The target was an integron gene cassette protein from Pseudomonadota.

Target sequence: MANMQAKVELVTRIRNVLREGGLVEMVVWRLPQPVPPSPHAFKYRLAYVVDGERVVGFDNERGKGDHKHVGALECPYQFVDVDRLIDDFQIEVETWNNAH

Starting nanobody (VHH), numbered sequentially along the chain: ELQLVESGGGLVQAGGSLTVSCAASGFTLSNWNMGWSRQAPGKERELVAAIGILGKITYADTVKGRFTISRDNAKNTLYLQMNSLKPEDTAMYYCAARLGSSPLSLTGKYDYWGQGTQVTVSG

Predicted structure:
Amino acid sequence: MANMQAKVELVTRIRNVLREGGLVEMVVWRLPQPVPPSPHAFKYRLAYVVDGERVVGFDNERGKGDHKHVGALECPYQFVDVDRLIDDFQIEVETWNNAH
Amino acid sequence: ELQLVESGGGLVQAGGSLTVSCAASGFTLSNWNMGWSRQAPGKERELVAAIGILGKITYADTVKGRFTISRDNAKNTLYLQMNSLKPEDTAMYYCAARLGSSPLSLTGKYDYWGQGTQVTVSG
């Protein structure tokens, strides 16, 4: 039996520059155990940065649980799975770009 | 410079097969949700198939079982293999890229589009 069962696993790491000049960064890790207050076993940080300012963010950094940032607003985020997380992030990025 | 260039379209008999390709330059194809959409004259552009950054594949019901989307990351190229072609598959086929791994919404909000390649299926 390999000892890989307890390892932190990289799910995805992406850095894209969009045509509008904005920067998308996404990193998602699978953890061996959930880290409270998140009830699931993923750790993530997704960010859209325009002119040096993060205008959209999704993360569950230690101690804060699943939440999102849209402009200056911060609110809870209902995590479902990684595919939904990426889609929800993309929707917020599209919404930002359509409004600006 | 981000570009998507489709190729491989043409005229094919009903029941036949055709593979179209999309070469990406200026970005890494596997970092994006990639997809094929099509538009027939006088109709809305519709999603045909998509492959997400996590590898999840989605097909429109009208092509499921007949079309296969794939990508070759070494060649930075997306493919659509089309089998059992019907006259209603006649359309301009567009390669597209967006962030995320979910199927496109009806709005078709891809960040980048190719110029398209024509597929014509004669009965």
């Amino acid at each position: 039996m390999a000892n890989m069962q307890a390892k932190v696993e990289l799910v995805t790491r992406i850095r894209n520059v969009l045509r509008e000049g904005g920067l998308v960064e996404m990193v998602v890790w699978r953890l061996p155990q959930p880290v409270p207050p998140s009830p699931h076993a993923f750790k993530y940080r997704l960010a859209y940065v325009v002119d040096g300012e993060r205008v959209v963010g999704f993360d569950n950094e230690r101690g804060k649980g699943d939440h999102k940032h849209v402009g200056a607003l911060e609110c809870p985020y209902q995590f479902v799975d990684v595919d939904r997380l990426i889609d929800d992030f993309q929707i917020e990025v599209e919404t930002w770009n359509n409004a600006h | 410079e981000l570009q998507l260039v489709e190729s491989g379209g043409g005229l094919v008999q009903a029941g036949g097969s055709l593979t179209v390709s999309c070469a990406a330059s200026g970005f890494t194809l596997s970092n994006w949700n990639m997809g094929w959409s099509r538009q027939a004259p006088g109709k809305e552009r519709e999603l045909v198939a998509a492959i997400g950054i996590l590898g999840k594949i989605t097909y429109a019901d009208t092509v499921k079982g007949r079309f296969t989307i794939s990508r070759d990351n070494a060649k930075n190229t997306l493919y659509l293999q089309m089998n059992s072609l019907k006259p209603e598959d006649t359309a301009m086929y567009y390669c597209a890229a967006r962030l995320g791994s979910s199927p496109l919404s009806l709005t078709g909000k891809y960040d980048y589009w190719g110029q398209g390649t024509q597929v014509t299926v004669s009965g």

All structures were predicted, and each outcome reflects a computed assessment of the modelled interface, not a measurement of binding.

The first design carried Leu54→Val in the binder's CDR2, and it ranked worse than the starting sequence, which remained the parent sequence. Leu54 had rested against Val82, Asp83 and Ile86 on a target helix, whereas the valine variant could not be placed reliably. Valine is also hydrophobic but is shorter and branches next to the backbone, so it probably fitted that surface less well.

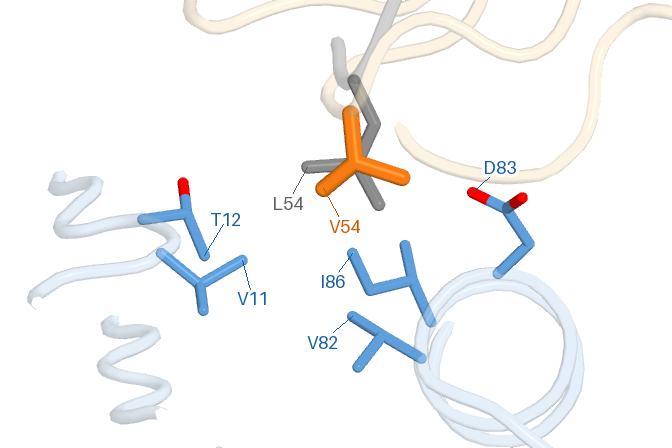
Leu54→Val, with the old side chain in gray, the new one in orange, and target residues including Thr12, Val82, Asp83 and Ile86 in blue. Dashes in these pictures mark polar contacts in a single prediction; some don't hold up in repeat predictions, and the text doesn't count them.

Trp32→Phe, in CDR1, ranked far worse than the parent sequence. The tryptophan had lain against Asn16 and Leu18 on a target strand, and no dependable pose emerged without it. Phenylalanine kept an aromatic ring, which suggests that the site needed something more, perhaps the broader face of the indole.

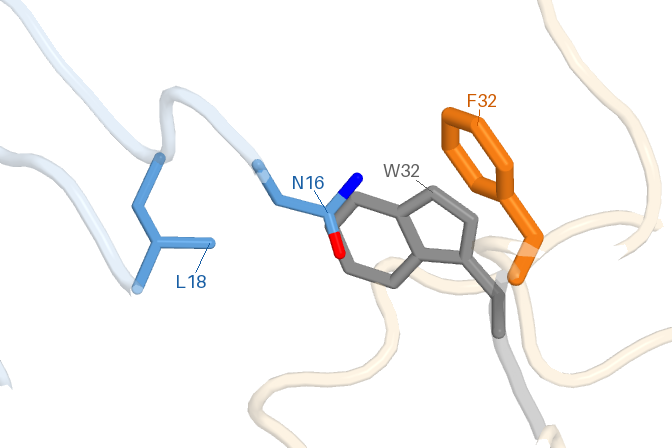
Trp32→Phe beside target Asn16 and Leu18.

Thr28→Pro, also in CDR1, ranked better and became part of the parent sequence. Neither threonine nor proline touched the target consistently, so direct contacts did not explain the gain. Proline restricts the backbone and may have steadied the loop that presents binder Asn31 and Trp32.

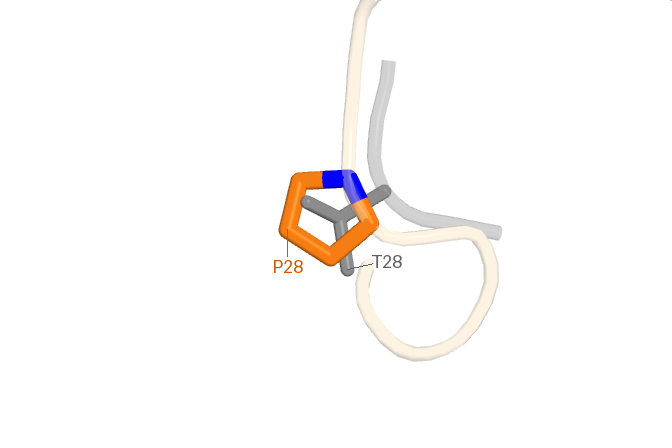
Thr28→Pro, with no target residue near enough to be drawn.

With Arg98→Glu in CDR3, the next design ranked far worse than the new parent sequence. The binder's arginine had formed a salt bridge with target Glu94, and the variant had no trustworthy pose. Reversing the charge would have turned that attraction into repulsion, in a region where binder Asp111 had already been close to the same glutamate in the starting design.

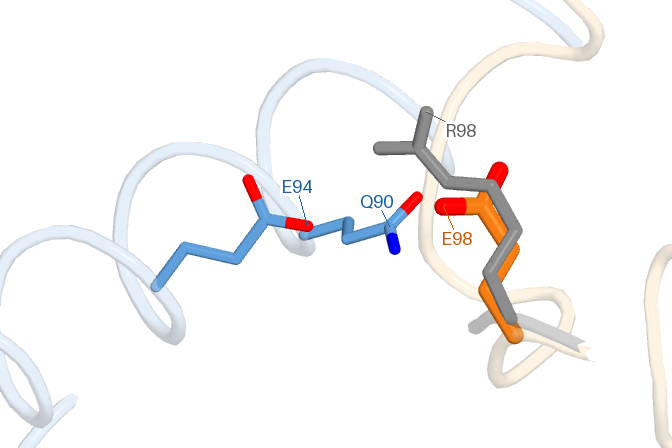
Arg98→Glu laid onto the parent pose, with target Gln90 and Glu94.

Gly100→Ser, further along CDR3, ranked far worse. The glycine backbone had made a hydrogen bond to target Gln90, but the serine variant's position was uncertain. Glycine takes up little room and allows backbone angles that other residues disfavor, so even a small side chain may have disturbed the loop's approach to the helix.

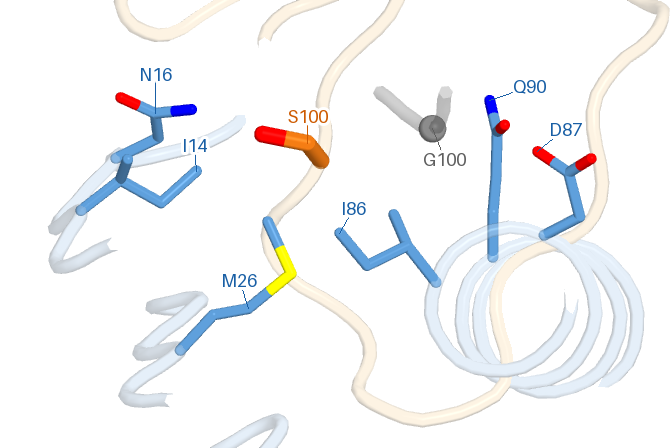
Gly100→Ser laid onto the parent pose, among target residues including Ile86, Asp87 and Gln90.

Trp32→Phe was then made with Pro28 present, and it ranked far worse than the parent sequence. Tryptophan had again covered target Asn16 and Leu18, and phenylalanine again left the complex poorly defined. Whatever the proline contributed to CDR1, it did not make up for the smaller ring.

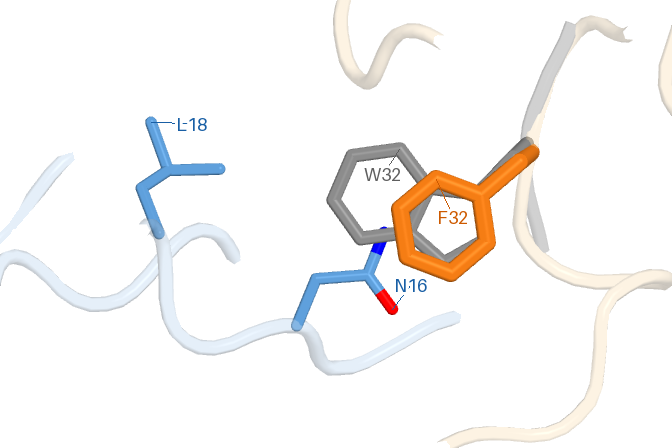
Trp32→Phe laid onto the parent pose, next to target Asn16 and Leu18.

The design with Gly100→Thr ranked far worse. In place of the parent's backbone hydrogen bond to target Gln90, there was no reliable arrangement to inspect. Threonine adds a methyl group to serine's side chain and limits the backbone further, so the result was consistent with a need for space or flexibility here.

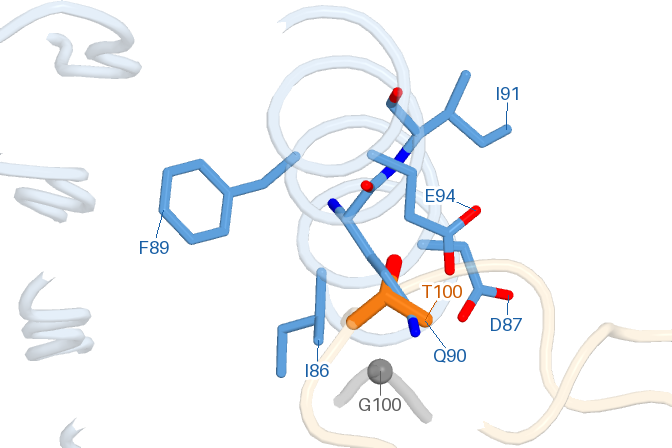
Gly100→Thr laid onto the parent pose, with target residues including Ile86, Asp87, Phe89 and Gln90.

Asn31→Glu in CDR1 ranked far worse. In the parent sequence, Asn31 had leaned on target Ile14 and hydrogen-bonded to target Asn16 through both backbone and side chain. The variant could not be positioned with confidence. Glutamate is longer and charged, and its carboxylate cannot donate a hydrogen bond as an amide can, any of which could have spoiled the fit along the strand.

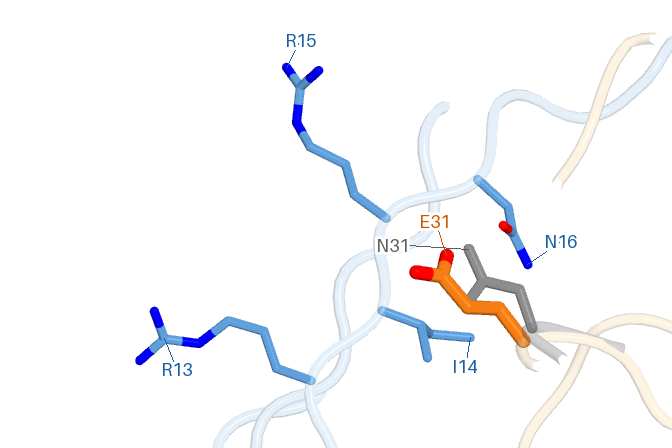
Asn31→Glu laid onto the parent pose, along target Arg13, Ile14, Arg15 and Asn16.

Lys109→Asp, in CDR3, produced a design that ranked far worse. The lysine had only grazed target Glu94 and Asn98, and the variant lacked a dependable pose, so contacts alone did not account for so large a drop. Charge may have mattered, since aspartate would have put another negative group in the neighborhood of target Glu94.

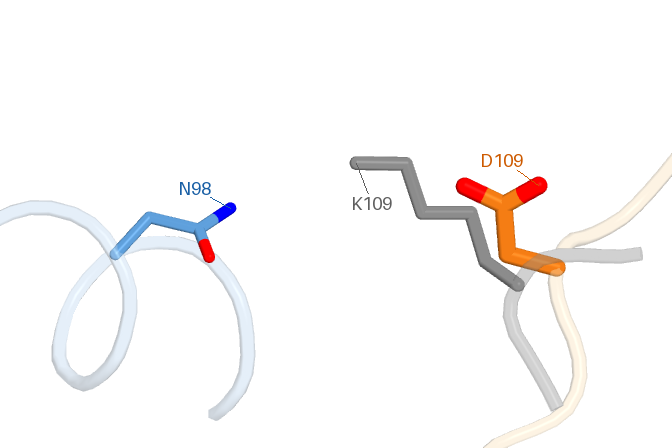
Lys109→Asp laid onto the parent pose, near target Asn98.

Next came Arg98→Gln, which ranked far worse. Glutamine is polar but neutral and could not reproduce the salt bridge to target Glu94; no convincing pose was found for it. Read alongside the glutamate variant, this suggested that repulsion was not the whole explanation, and that losing the long, positive arginine was damaging in itself.

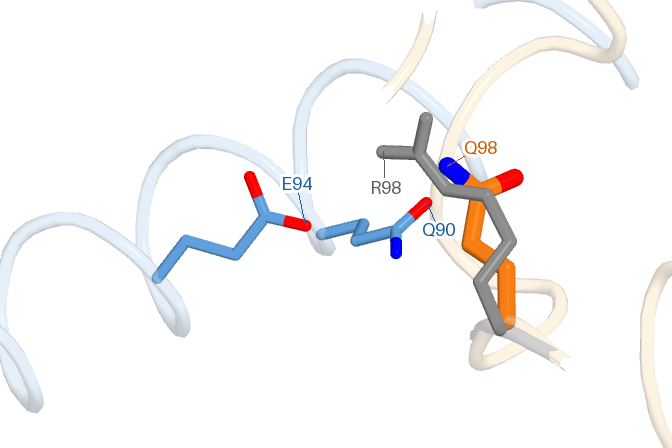
Arg98→Gln laid onto the parent pose, with target Gln90 and Glu94.

Asn31→Arg ranked far worse than the parent sequence. Asparagine's close fit against target Ile14 and Asn16 gave way to an uncertain placement. Because long side chains of opposite charge had both fared badly, the compact shape and hydrogen-bonding geometry of asparagine seemed a better explanation than a preference for either charge.

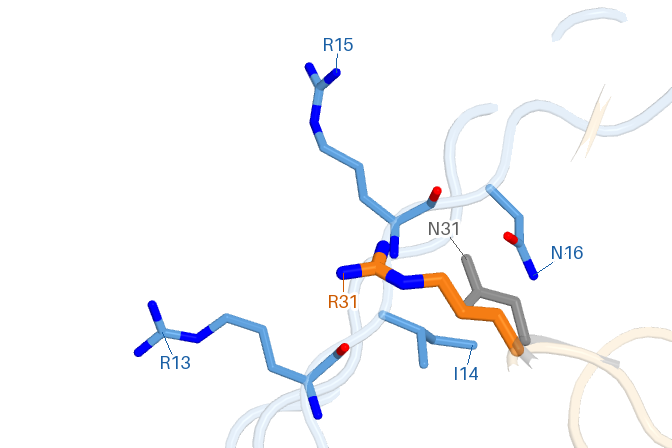
Asn31→Arg laid onto the parent pose, along target Arg13, Ile14, Arg15 and Asn16.

The substitution Leu54→Ile ranked worse and was not kept. Isoleucine touched the same target residues as leucine, namely Thr12, Val82, Asp83 and Ile86, and binder Ser101 even gained a hydrogen bond to target Asp87. The contacts therefore did not explain the decline. Isoleucine shares valine's branch beside the backbone, hinting that shape mattered as well as hydrophobicity.

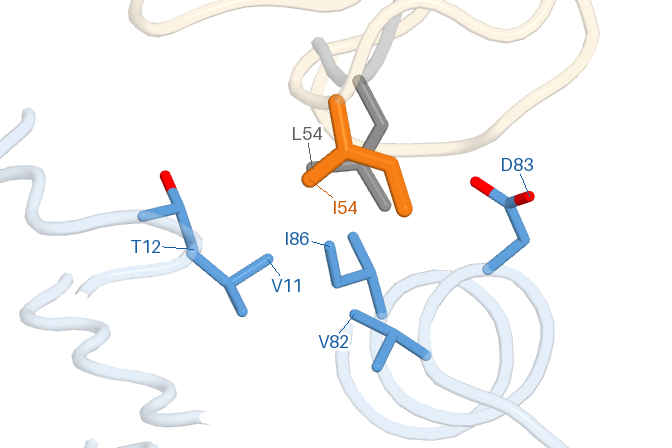
Leu54→Ile among target Val11, Thr12, Val82, Asp83 and Ile86.

Phe27→His in CDR1 ranked better, and it joined Pro28 in the parent sequence. Phenylalanine had simply rested on target Val17. Histidine kept that contact, also touched target Asn16, and formed a hydrogen bond to the Val17 backbone. Its ring nitrogens offer polar interactions that a phenyl ring lacks, which probably suited the accessible backbone of this strand.

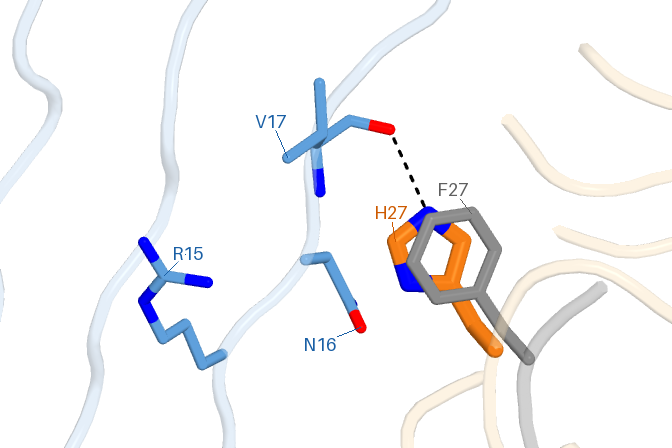
Phe27→His beside target Arg15, Asn16 and Val17.

On the parent sequence carrying His27 and Pro28, Trp32→Phe ranked far worse. This time the new contacts could be read: phenylalanine still met target Asn16 but no longer reached Leu18. Binder Ile53 picked up a contact with target Ile14, without rescuing the design. This supported the inference that the larger indole was needed to span both strand residues.

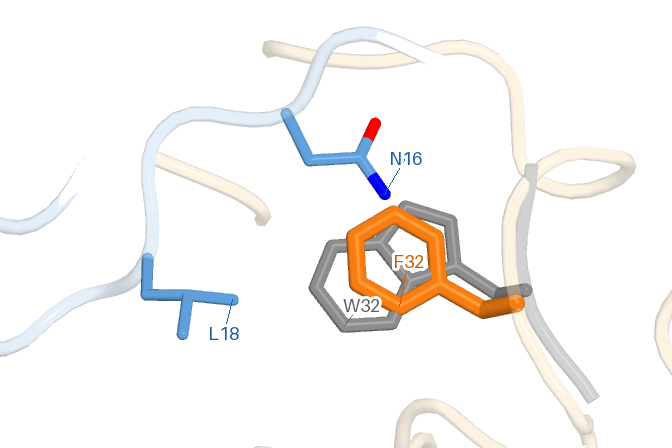
Trp32→Phe with target Asn16 and Leu18.

Gly100→Ile ranked far worse. In this parent, glycine had only brushed target Ile86, Asp87 and Gln90. Isoleucine lay against target Met26 and made a backbone hydrogen bond to Gln90, but the binder shifted. Although its Ile53 gained contact with target Ile14, its His27, Trp32 and Leu99 lost their packing against target Asn16, Leu18 and Gln90, respectively. As with serine and threonine, a side chain here seemed incompatible with the way the rest of the binder sat.

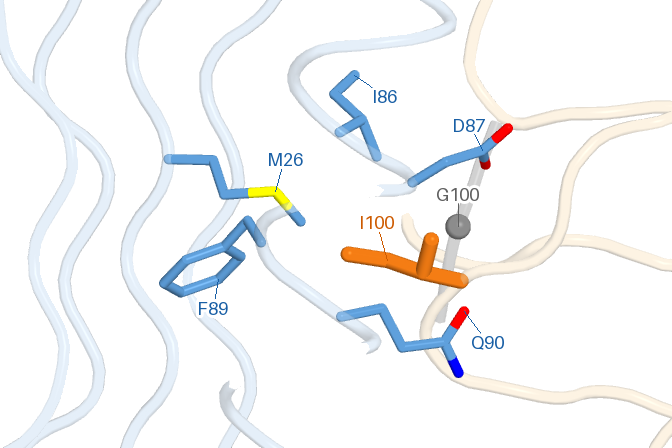
Gly100→Ile with target Met26, Ile86, Asp87, Phe89 and Gln90.

Leu54→Val, made on the same parent sequence, ranked far worse. Leucine had contacted target Thr12, Val82, Asp83 and Ile86, whereas valine sat against Val24, Met26, Phe89, Gln90 and Val93 in an altered pose. Binder His27 also came away from target Asn16, and binder Ser101 from target Ile86. Valine had found other hydrophobic neighbors, apparently at the expense of the wider interface.

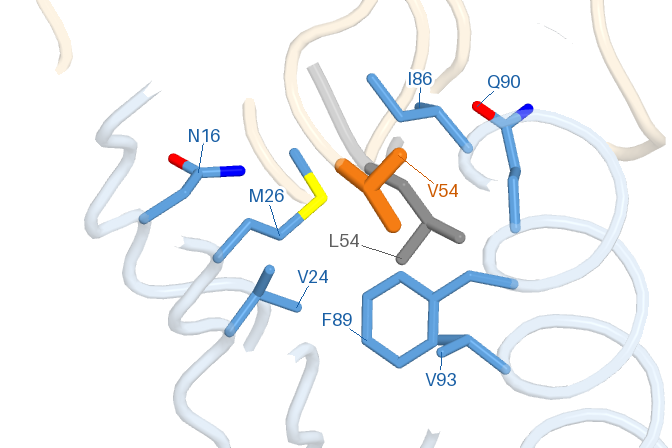
Leu54→Val with the old binder laid onto the new pose, showing target residues including Val24, Met26, Phe89, Gln90 and Val93.

Ser102→Phe in CDR3 ranked better and was carried forward. The serine backbone had hydrogen-bonded to target Asp87, while phenylalanine made no consistent target contact. Elsewhere, binder Ser101 gained a hydrogen bond to target Asp87, the backbone of binder Lys109 gained one to target Arg19, and binder Tyr110 settled against target Glu20. In exchange, Leu54 lost its packing against target Asp83 and Ile86, and Ser101 lost its hydrogen bond to Asp83. The benefit was probably indirect, perhaps arising from a rearranged CDR3.

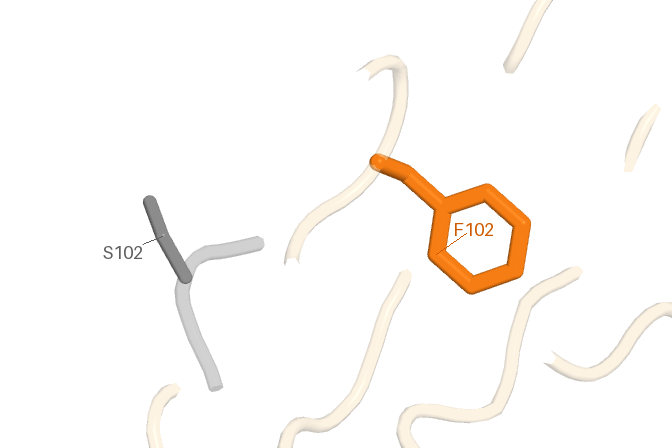
Ser102→Phe with the old binder laid onto the new pose and no target residue near enough to be drawn.

The best design overall was Phe27→His/Thr28→Pro/Ser102→Phe. It ranked far better than the start, and its interface was predicted with confidence.

Final sequence: ELQLVESGGGLVQAGGSLTVSCAASGHPLSNWNMGWSRQAPGKERELVAAIGILGKITYADTVKGRFTISRDNAKNTLYLQMNSLKPEDTAMYYCAARLGSFPLSLTGKYDYWGQGTQVTVSG

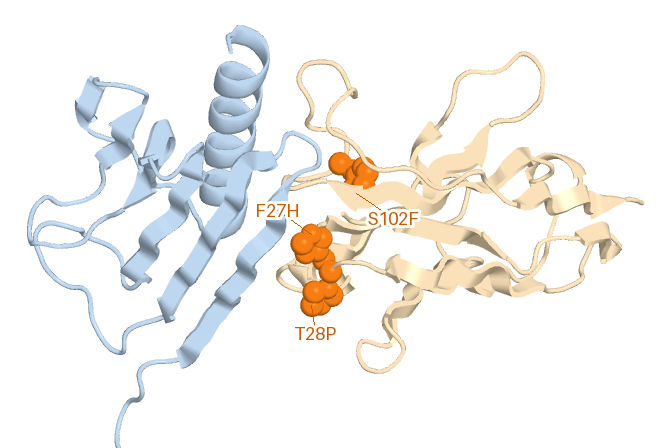
The whole final complex, with the target in pale blue, the binder in pale orange, and the side chains of Phe27→His/Thr28→Pro/Ser102→Phe as orange spheres.

Taken together, the predictions favored a binder whose CDR1 followed the target strand from Ile14 to Leu18. That meant a ring able to hydrogen-bond at binder position 27, a compact amide at 31 and the full tryptophan ring at 32. In CDR2 they favored leucine at 54, against target Thr12 and Val82. Proline at 28 and phenylalanine at 102 each helped without a steady target contact of its own.

In the final CDR3, binder Leu99 supplied a hydrophobic side chain against target Leu18, Val24 and Gln90, and Ser101 a hydroxyl for target Asp87. Binder Tyr110 lay across target Glu20, Glu94, Asn97 and Asn98, while Tyr112 and the backbones of Lys109 and Asp111 held target Arg19. Of these binder residues, only Lys109 was varied, so the roles of the others rested on the structures alone. The rankings favored glycine at 100 and positive side chains at 98 and 109, although the Arg98 salt bridge was not among the final contacts. They weighed against added negative charge near target Glu94, a side chain at binder position 100, long charged residues at 31, a smaller ring at 32, and branching next to the backbone at 54.